The starting design is a nanobody docked against an RNA-binding protein from the Terrabacteria group, possibly a single domain of it. Its CDR3 runs along a target strand, while its framework and other loops cover a neighboring helix.

Target sequence: MIKLEIDTPYITLQQALKLSGIIGSGGSAKAILQQNLVLVNDIPEQRRGRKLIPGDQVIVFDETLLIEKSNHEH

Starting nanobody: EVQLVESGGGLVQAGGSLRLSCAASGRTSSIYAMGWFRQAPGKERTFVARILWESGSIYYADSVKGRFTISRDNAKNTVYLQMNSLKPEDTAIYYCAALIRSSTGTLSLYWGQGTQVTVSS

This is the structural model for those sequences.
Amino acid sequence: MIKLEIDTPYITLQQALKLSGIIGSGGSAKAILQQNLVLVNDIPEQRRGRKLIPGDQVIVFDETLLIEKSNHEH
Amino acid sequence: EVQLVESGGGLVQAGGSLRLSCAASGRTSSIYAMGWFRQAPGKERTFVARILWESGSIYYADSVKGRFTISRDNAKNTVYLQMNSLKPEDTAIYYCAALIRSSTGTLSLYWGQGTQVTVSS
């Protein structure tokens, strides 16, 4: 499980997957999304622009990404 | 607390080059990844390039492959973006992003303030 803290209202699915390196070996992120291999809150998601908010869970391959709210504002 | 400061933006003619820098300061001993995104007027912020800090693994958006090069200086906690063969379509605010491992082991996302790149025809 990978926990990703954000202090913005959302992060897009593309931003999360690309920056974290979960989809980082040679393969096309577009192809993986089109094959329904990425689940957001247990539902297949094909949109790279899907907005992820705190509490959202992404499952891809053996990886789980949990979006959390950051407390870095202080 | 982590701060990201971008520099190197500006106005350049099509076909020209610019080099962007982004320095991370503060609690930076556990950088996981750094990268670049860009946002054109009226558009969503989109991925450009990223480097994983430990392995050095690099990934580019298709639209910039062969023209842009991301690199890093581990000692300076700095990521660079060398932009060659610039096109008007590259005009955008370029944002640095970093994933930094927190004390609890989670990855915390930080954004810079952005630096404007304008490519005139």

Numbering is sequential along each chain, not by an antibody scheme. All structures and binding effects here are computed, and none has been tested experimentally.

The nanobody's Leu107 and Leu109 form backbone hydrogen bonds with the target strand at Lys3 and Glu5. Its Phe37, Phe47, Arg50, Leu99 and Trp111 meet the helix from target Gln15 to Ser20. Each step mutates the baseline, the best design so far.

The first step, L52E, replaces a CDR2 leucine resting against target Gly21. The predicted interaction gains strength over the baseline. Glu52 makes no lasting target contact, but the nanobody's Arg50 gains hydrogen bonds to the backbone of target Leu19 and Ser20. The glutamate may help position that arginine. L52E is carried forward.

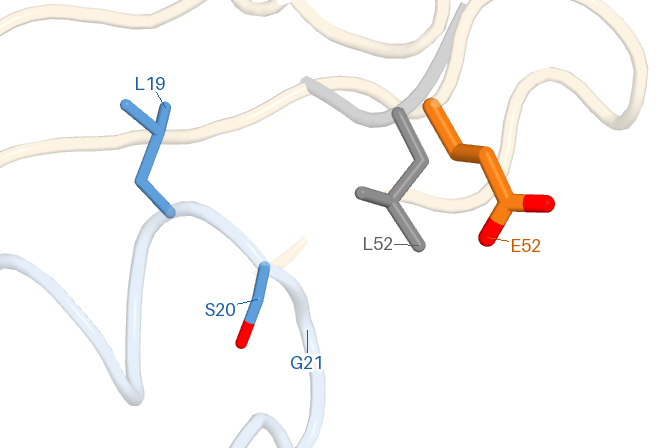
L52E near target Leu19, Ser20 and Gly21, with the old side chain gray, the new one orange and target residues blue. Throughout, dashed lines are the polar contacts of just the one model drawn; the text counts only contacts that most of the models share.

Next, Y32F changes a CDR1 tyrosine lying on target Ser20, and S108T changes a CDR3 serine hydrogen-bonded to target Glu5. The modeled variant looks neither better nor worse than the baseline. Phe32 still meets Ser20, and Thr108 keeps the bond while adding some packing on Glu5, so both appear conservative. The baseline stays.

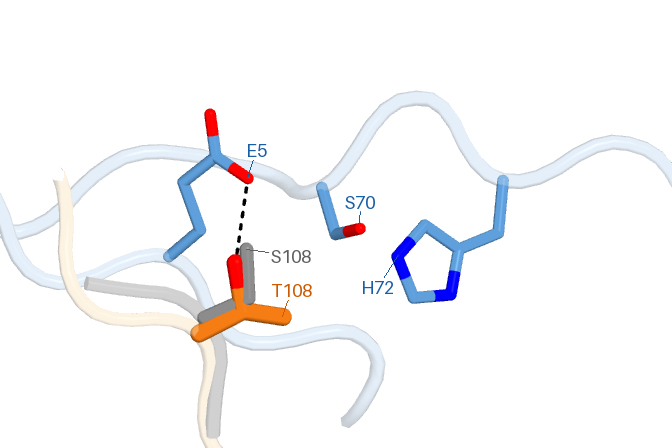
S108T with target Glu5, Ser70 and His72.

L109R alters the CDR3 leucine that bonds to the backbone of target Glu5 and sits against Ile6 and Ile11. The nanobody is predicted to hold the target far less firmly, and the mutation is dropped. No reliable pose emerges, probably because a charge is costly to bury among these nonpolar side chains.

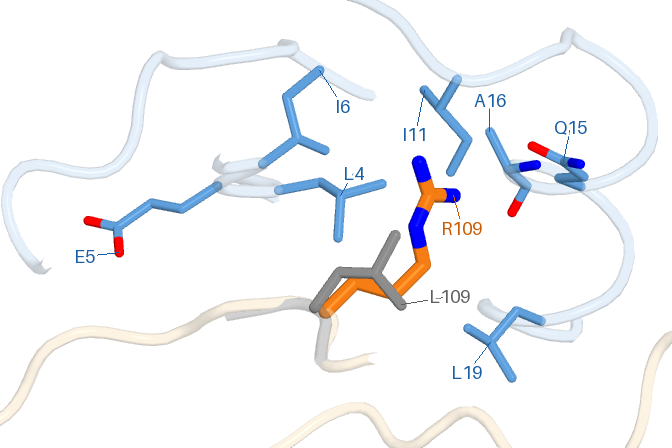
L109R overlaid on the baseline pose, with target Leu4, Glu5, Ile6, Ile11, Gln15, Ala16 and Leu19.

L109I changes the same leucine, together with A97W at a CDR3 alanine touching target Leu19. Against the baseline, the pair likely loses on binding by a wide margin and is discarded. Its placement is uncertain. Tryptophan may crowd Leu19, or isoleucine's branching may fit poorly, but the effects cannot be separated.

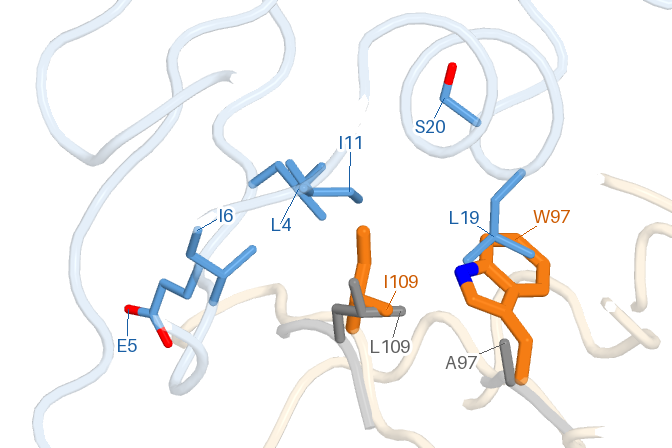
L109I and A97W overlaid on the baseline pose, with target Leu4, Glu5, Ile6, Ile11, Leu19 and Ser20.

L109S again replaces the leucine beside target Ile6 and Ile11, while Y110W replaces a CDR3 tyrosine that only grazes target His72. Predicted affinity decreases sharply, so the baseline stands. The complex has no dependable arrangement. A small polar serine would plausibly leave the hydrophobic patch unfilled, though the tryptophan may contribute.

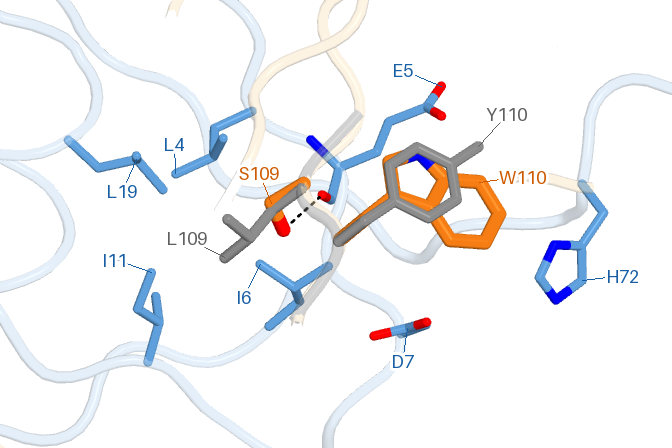
L109S and Y110W with target Leu4, Glu5, Ile6, Asp7, Ile11, Leu19 and His72.

L107G removes a CDR3 side chain touching target Ile2, at a residue whose backbone pairs with Lys3 and Glu5. The computed interaction loses much of its strength, and the mutation is rejected. With no trustworthy pose, the reason is an inference: glycine gives up packing and loosens a segment that needs to stay extended.

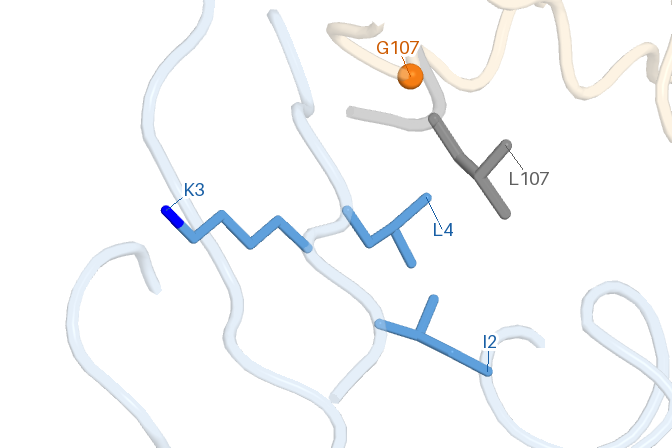
L107G overlaid on the baseline pose, with target Ile2, Lys3 and Leu4.

A33P changes a CDR1 alanine in marginal contact with target Leu19. The variant looks like a much worse binder in the prediction and is set aside. It has no clear docking position. So slight a contact does not explain this, although proline could distort the nanobody's own backbone.

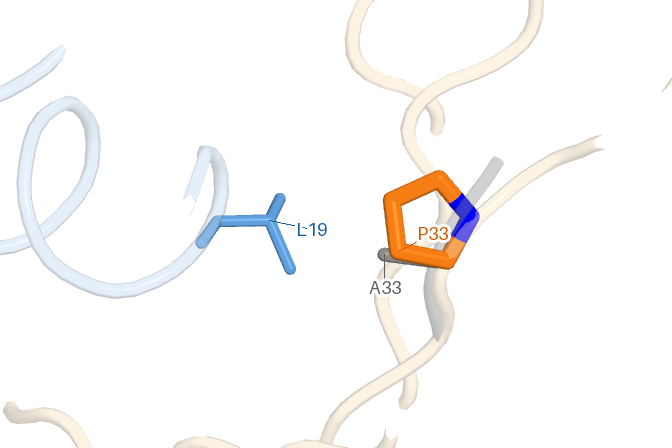
A33P overlaid on the baseline pose, with target Leu19.

Y32H replaces the tyrosine on target Ser20, and L99A shortens a CDR3 leucine lying against target Leu19. The expected hold on the target is far weaker, and neither is kept. The binding geometry is unresolved. Lost hydrophobic cover over Leu19 is a reasonable suspect, but this step does not isolate it.

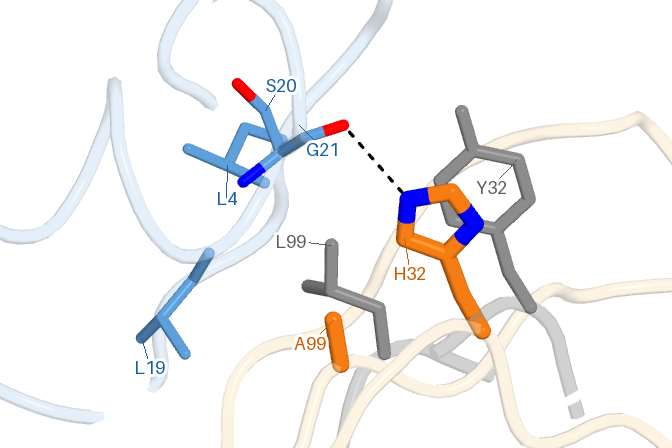
Y32H and L99A with target Leu4, Leu19, Ser20 and Gly21.

Y32A trims that same tyrosine, while L109P replaces the leucine paired with target Glu5. The combination likely loses heavily to the baseline, which remains in place. No convincing pose forms. Proline lacks the backbone NH used in strand pairing, which could be enough, although Ala32 may also matter.

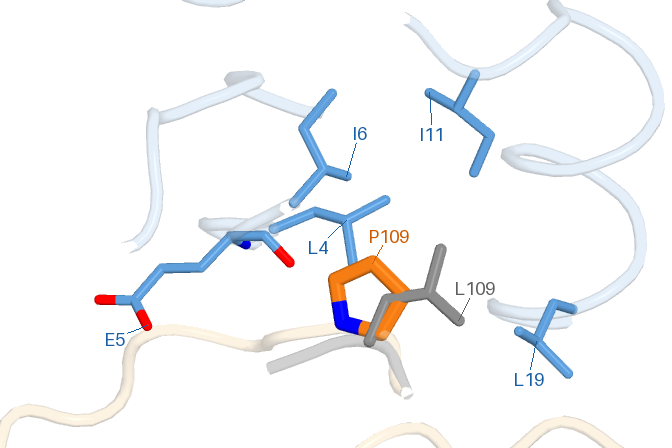
L109P overlaid on the baseline pose, with target Leu4, Glu5, Ile6, Ile11 and Leu19.

The next step combines Y32N, at the tyrosine on target Ser20, with S108R, at the serine bonded to target Glu5. Predicted affinity increases, and both mutations join the baseline. Asn32 has no persistent target contact, whereas Arg108 forms a salt bridge with Glu5 and a hydrogen bond to target His72. The nanobody's Thr106 also bonds to Glu5, and its Glu44 and Leu109 reach target Tyr10 and Leu19, respectively. Its Phe47 and Trp111 lose contacts with target Gln14 and Gln15. Charge pairing may help, but the gain belongs to both mutations together.

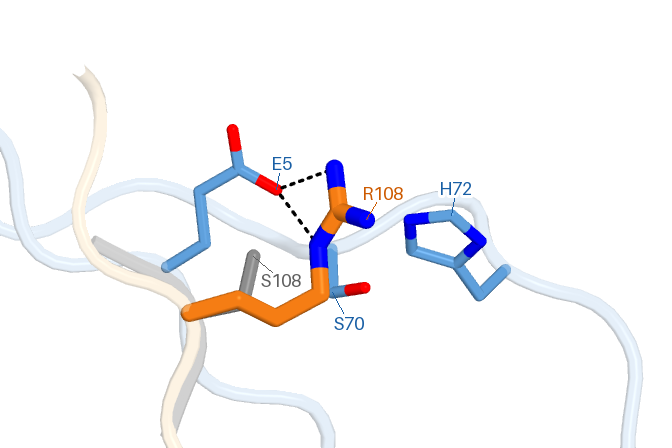
S108R with target Glu5, Ser70 and His72.

Y59S shrinks a CDR2 tyrosine now touching target Gly24, and L109F enlarges the leucine against target Ile6, Ile11 and Leu19. The modeled interaction gains strength, and both are carried forward. Ser59 meets target Ser25. Phe109 keeps the backbone bond to Glu5 and contacts Leu4, Ile11, Gln15 and Leu19. The nanobody's Leu99 and Trp111 regain target Ser20 and Gln15, respectively, while its Ala97 leaves Leu19. The ring plausibly fills the space between strand and helix better, though Ser59 may share the credit.

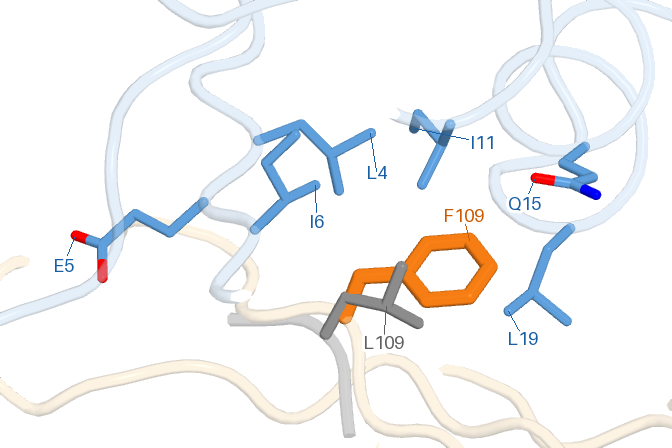
L109F with target Leu4, Glu5, Ile6, Ile11, Gln15 and Leu19.

S59W replaces the serine on target Ser25, and T106S changes a CDR3 threonine that touches target Lys3 and bonds to Glu5. In the prediction, this binder looks about as good as the baseline, which is retained. Ser106 preserves those contacts, suggesting the methyl group is dispensable. Trp59 spreads over target Gly21, Gly24 and Ser25 without evident benefit.

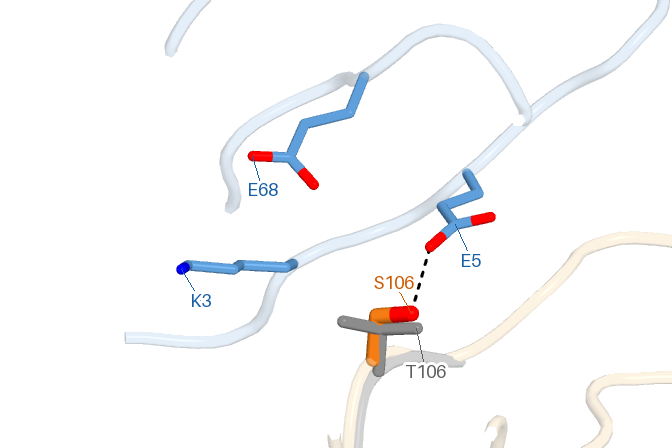
T106S with target Lys3, Glu5 and Glu68.

R50K changes the CDR2 arginine that bonds to the backbone of target Leu19 and also touches Gly21. It comes with I58F, at a CDR2 isoleucine brushing target Ser25. The computed grip is far weaker, and the pair is dropped. Lys50 still touches Leu19 but bonds to the backbone of Lys18 instead, Phe58 stays peripheral, and the nanobody's Glu44 loses its packing on target Tyr10. Arginine's broad guanidinium group may suit this helix end better, although Phe58 could be disruptive too.

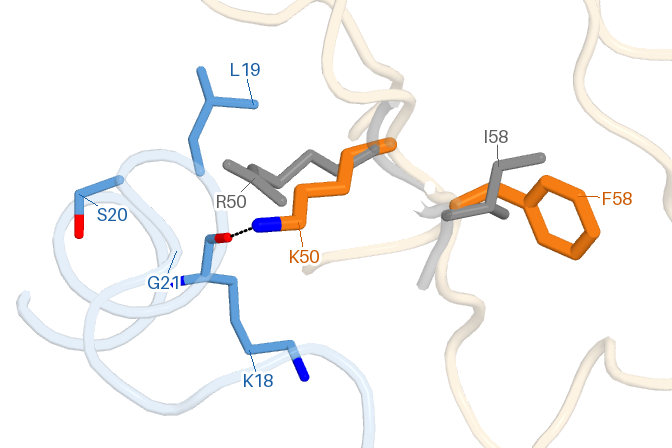
R50K and I58F with target Lys18, Leu19, Ser20 and Gly21.

G35R replaces a CDR1 glycine just within reach of target Leu19, while L107H replaces the leucine paired with target Lys3 and Glu5. The variant likely loses badly on binding and is not adopted. Its pose is undetermined. Arginine may not fit where glycine sat, and histidine may suit the strand contact poorly.

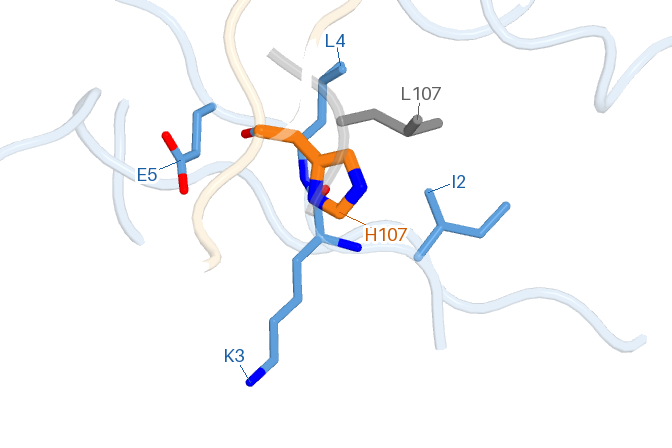
L107H overlaid on the baseline pose, with target Ile2, Lys3, Leu4 and Glu5.

R108T alone removes the arginine that forms a salt bridge with target Glu5 and, in this baseline, bonds to Ser70. Predicted affinity is roughly maintained, and the baseline is unchanged. Thr108 hydrogen-bonds to Glu5, the nanobody's Thr106 loses its own bond there, and its Leu107 gains target Ile2. The salt bridge therefore seems replaceable, which cautions against crediting it for the earlier gain.

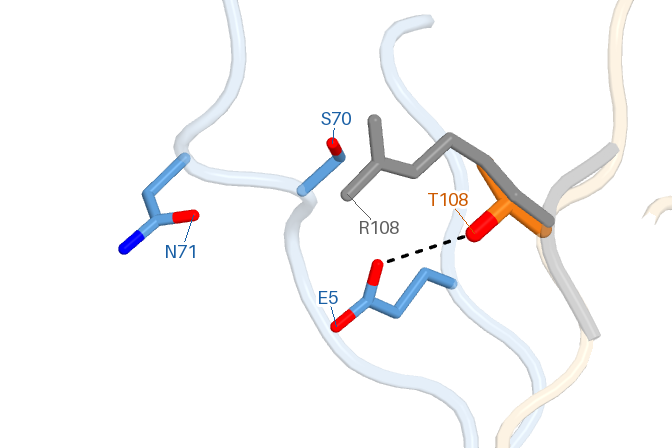
R108T with target Glu5, Ser70 and Asn71.

R108L replaces the same arginine, alongside S59Q at the serine on target Ser25. The modeled interaction keeps about the same strength, so the baseline stays. Leu108 simply rests against target Glu5, and Gln59 touches Gly24. The nanobody's Leu107 gains target Ile2, while Thr106 loses its Glu5 bond and Phe109 its Gln15 contact. Both mutated sites appear tolerant, perhaps because they lie at the rim.

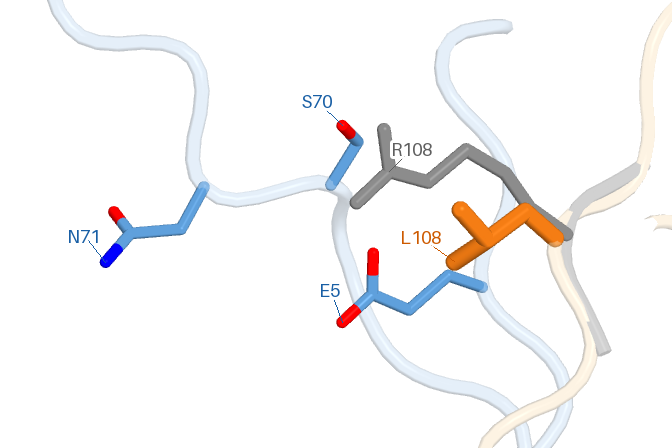
R108L with target Glu5, Ser70 and Asn71.

L99F enlarges the leucine on target Leu19 and Ser20, and L107Y enlarges the one paired with target Lys3 and Glu5. The variant looks like a far worse binder in the model and is rejected. Both rings retain those contacts, Tyr107 adds target Ile2, and the nanobody's Ala97 and Phe109 reach target Leu19 and Ala16, respectively. However, Phe109 loses its backbone bond to Glu5, suggesting that the added bulk disturbs strand pairing.

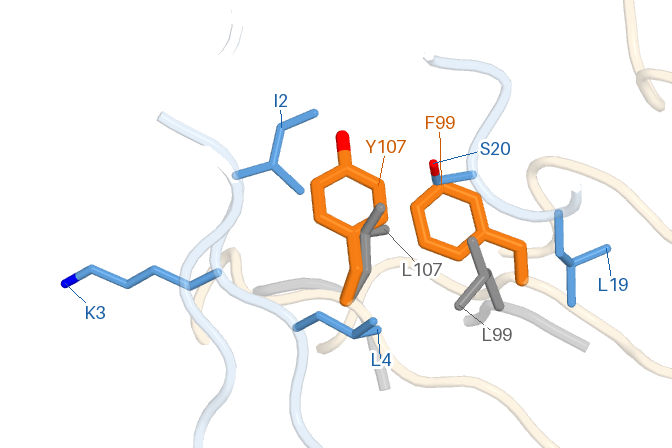
L107Y and L99F with target Ile2, Lys3, Leu4, Leu19 and Ser20.

The best design overall carries Y32N, L52E, Y59S, S108R and L109F. It is predicted to bind far better than the start, with moderate confidence in its interface.

Final nanobody: EVQLVESGGGLVQAGGSLRLSCAASGRTSSINAMGWFRQAPGKERTFVARIEWESGSISYADSVKGRFTISRDNAKNTVYLQMNSLKPEDTAIYYCAALIRSSTGTLRFYWGQGTQVTVSS

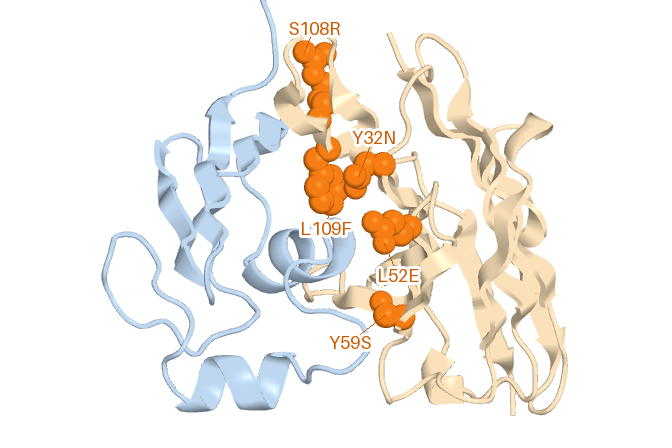
The final complex, with the target pale blue, the nanobody pale orange and side chains differing from the start as orange spheres.

The predictions favor a binder that pairs its backbone with target Lys3 and Glu5 through positions 107 and 109, and fills the space among target Leu4, Ile11, Gln15 and Leu19 with a hydrophobic side chain, here Phe109. They favor keeping the nanobody's Leu99 and Leu107, and Arg50 against the target backbone at Leu19, with glutamate at 52. Framework Phe37, Glu44, Arg45, Phe47 and Trp111 complete the surface from target Tyr10 to Leu19.

Binder positions 32, 59 and 108 accept varied side chains, and 106 takes serine or threonine. The clearest things to avoid are arginine at 109, glycine at 107 and proline at 33. Paired mutations also argue, less directly, against serine, isoleucine or proline at 109, bulk at 35 or 97, lysine at 50, resizing Leu99 and rings at 107. Extra contacts seem to be worth little if the strand pairing suffers.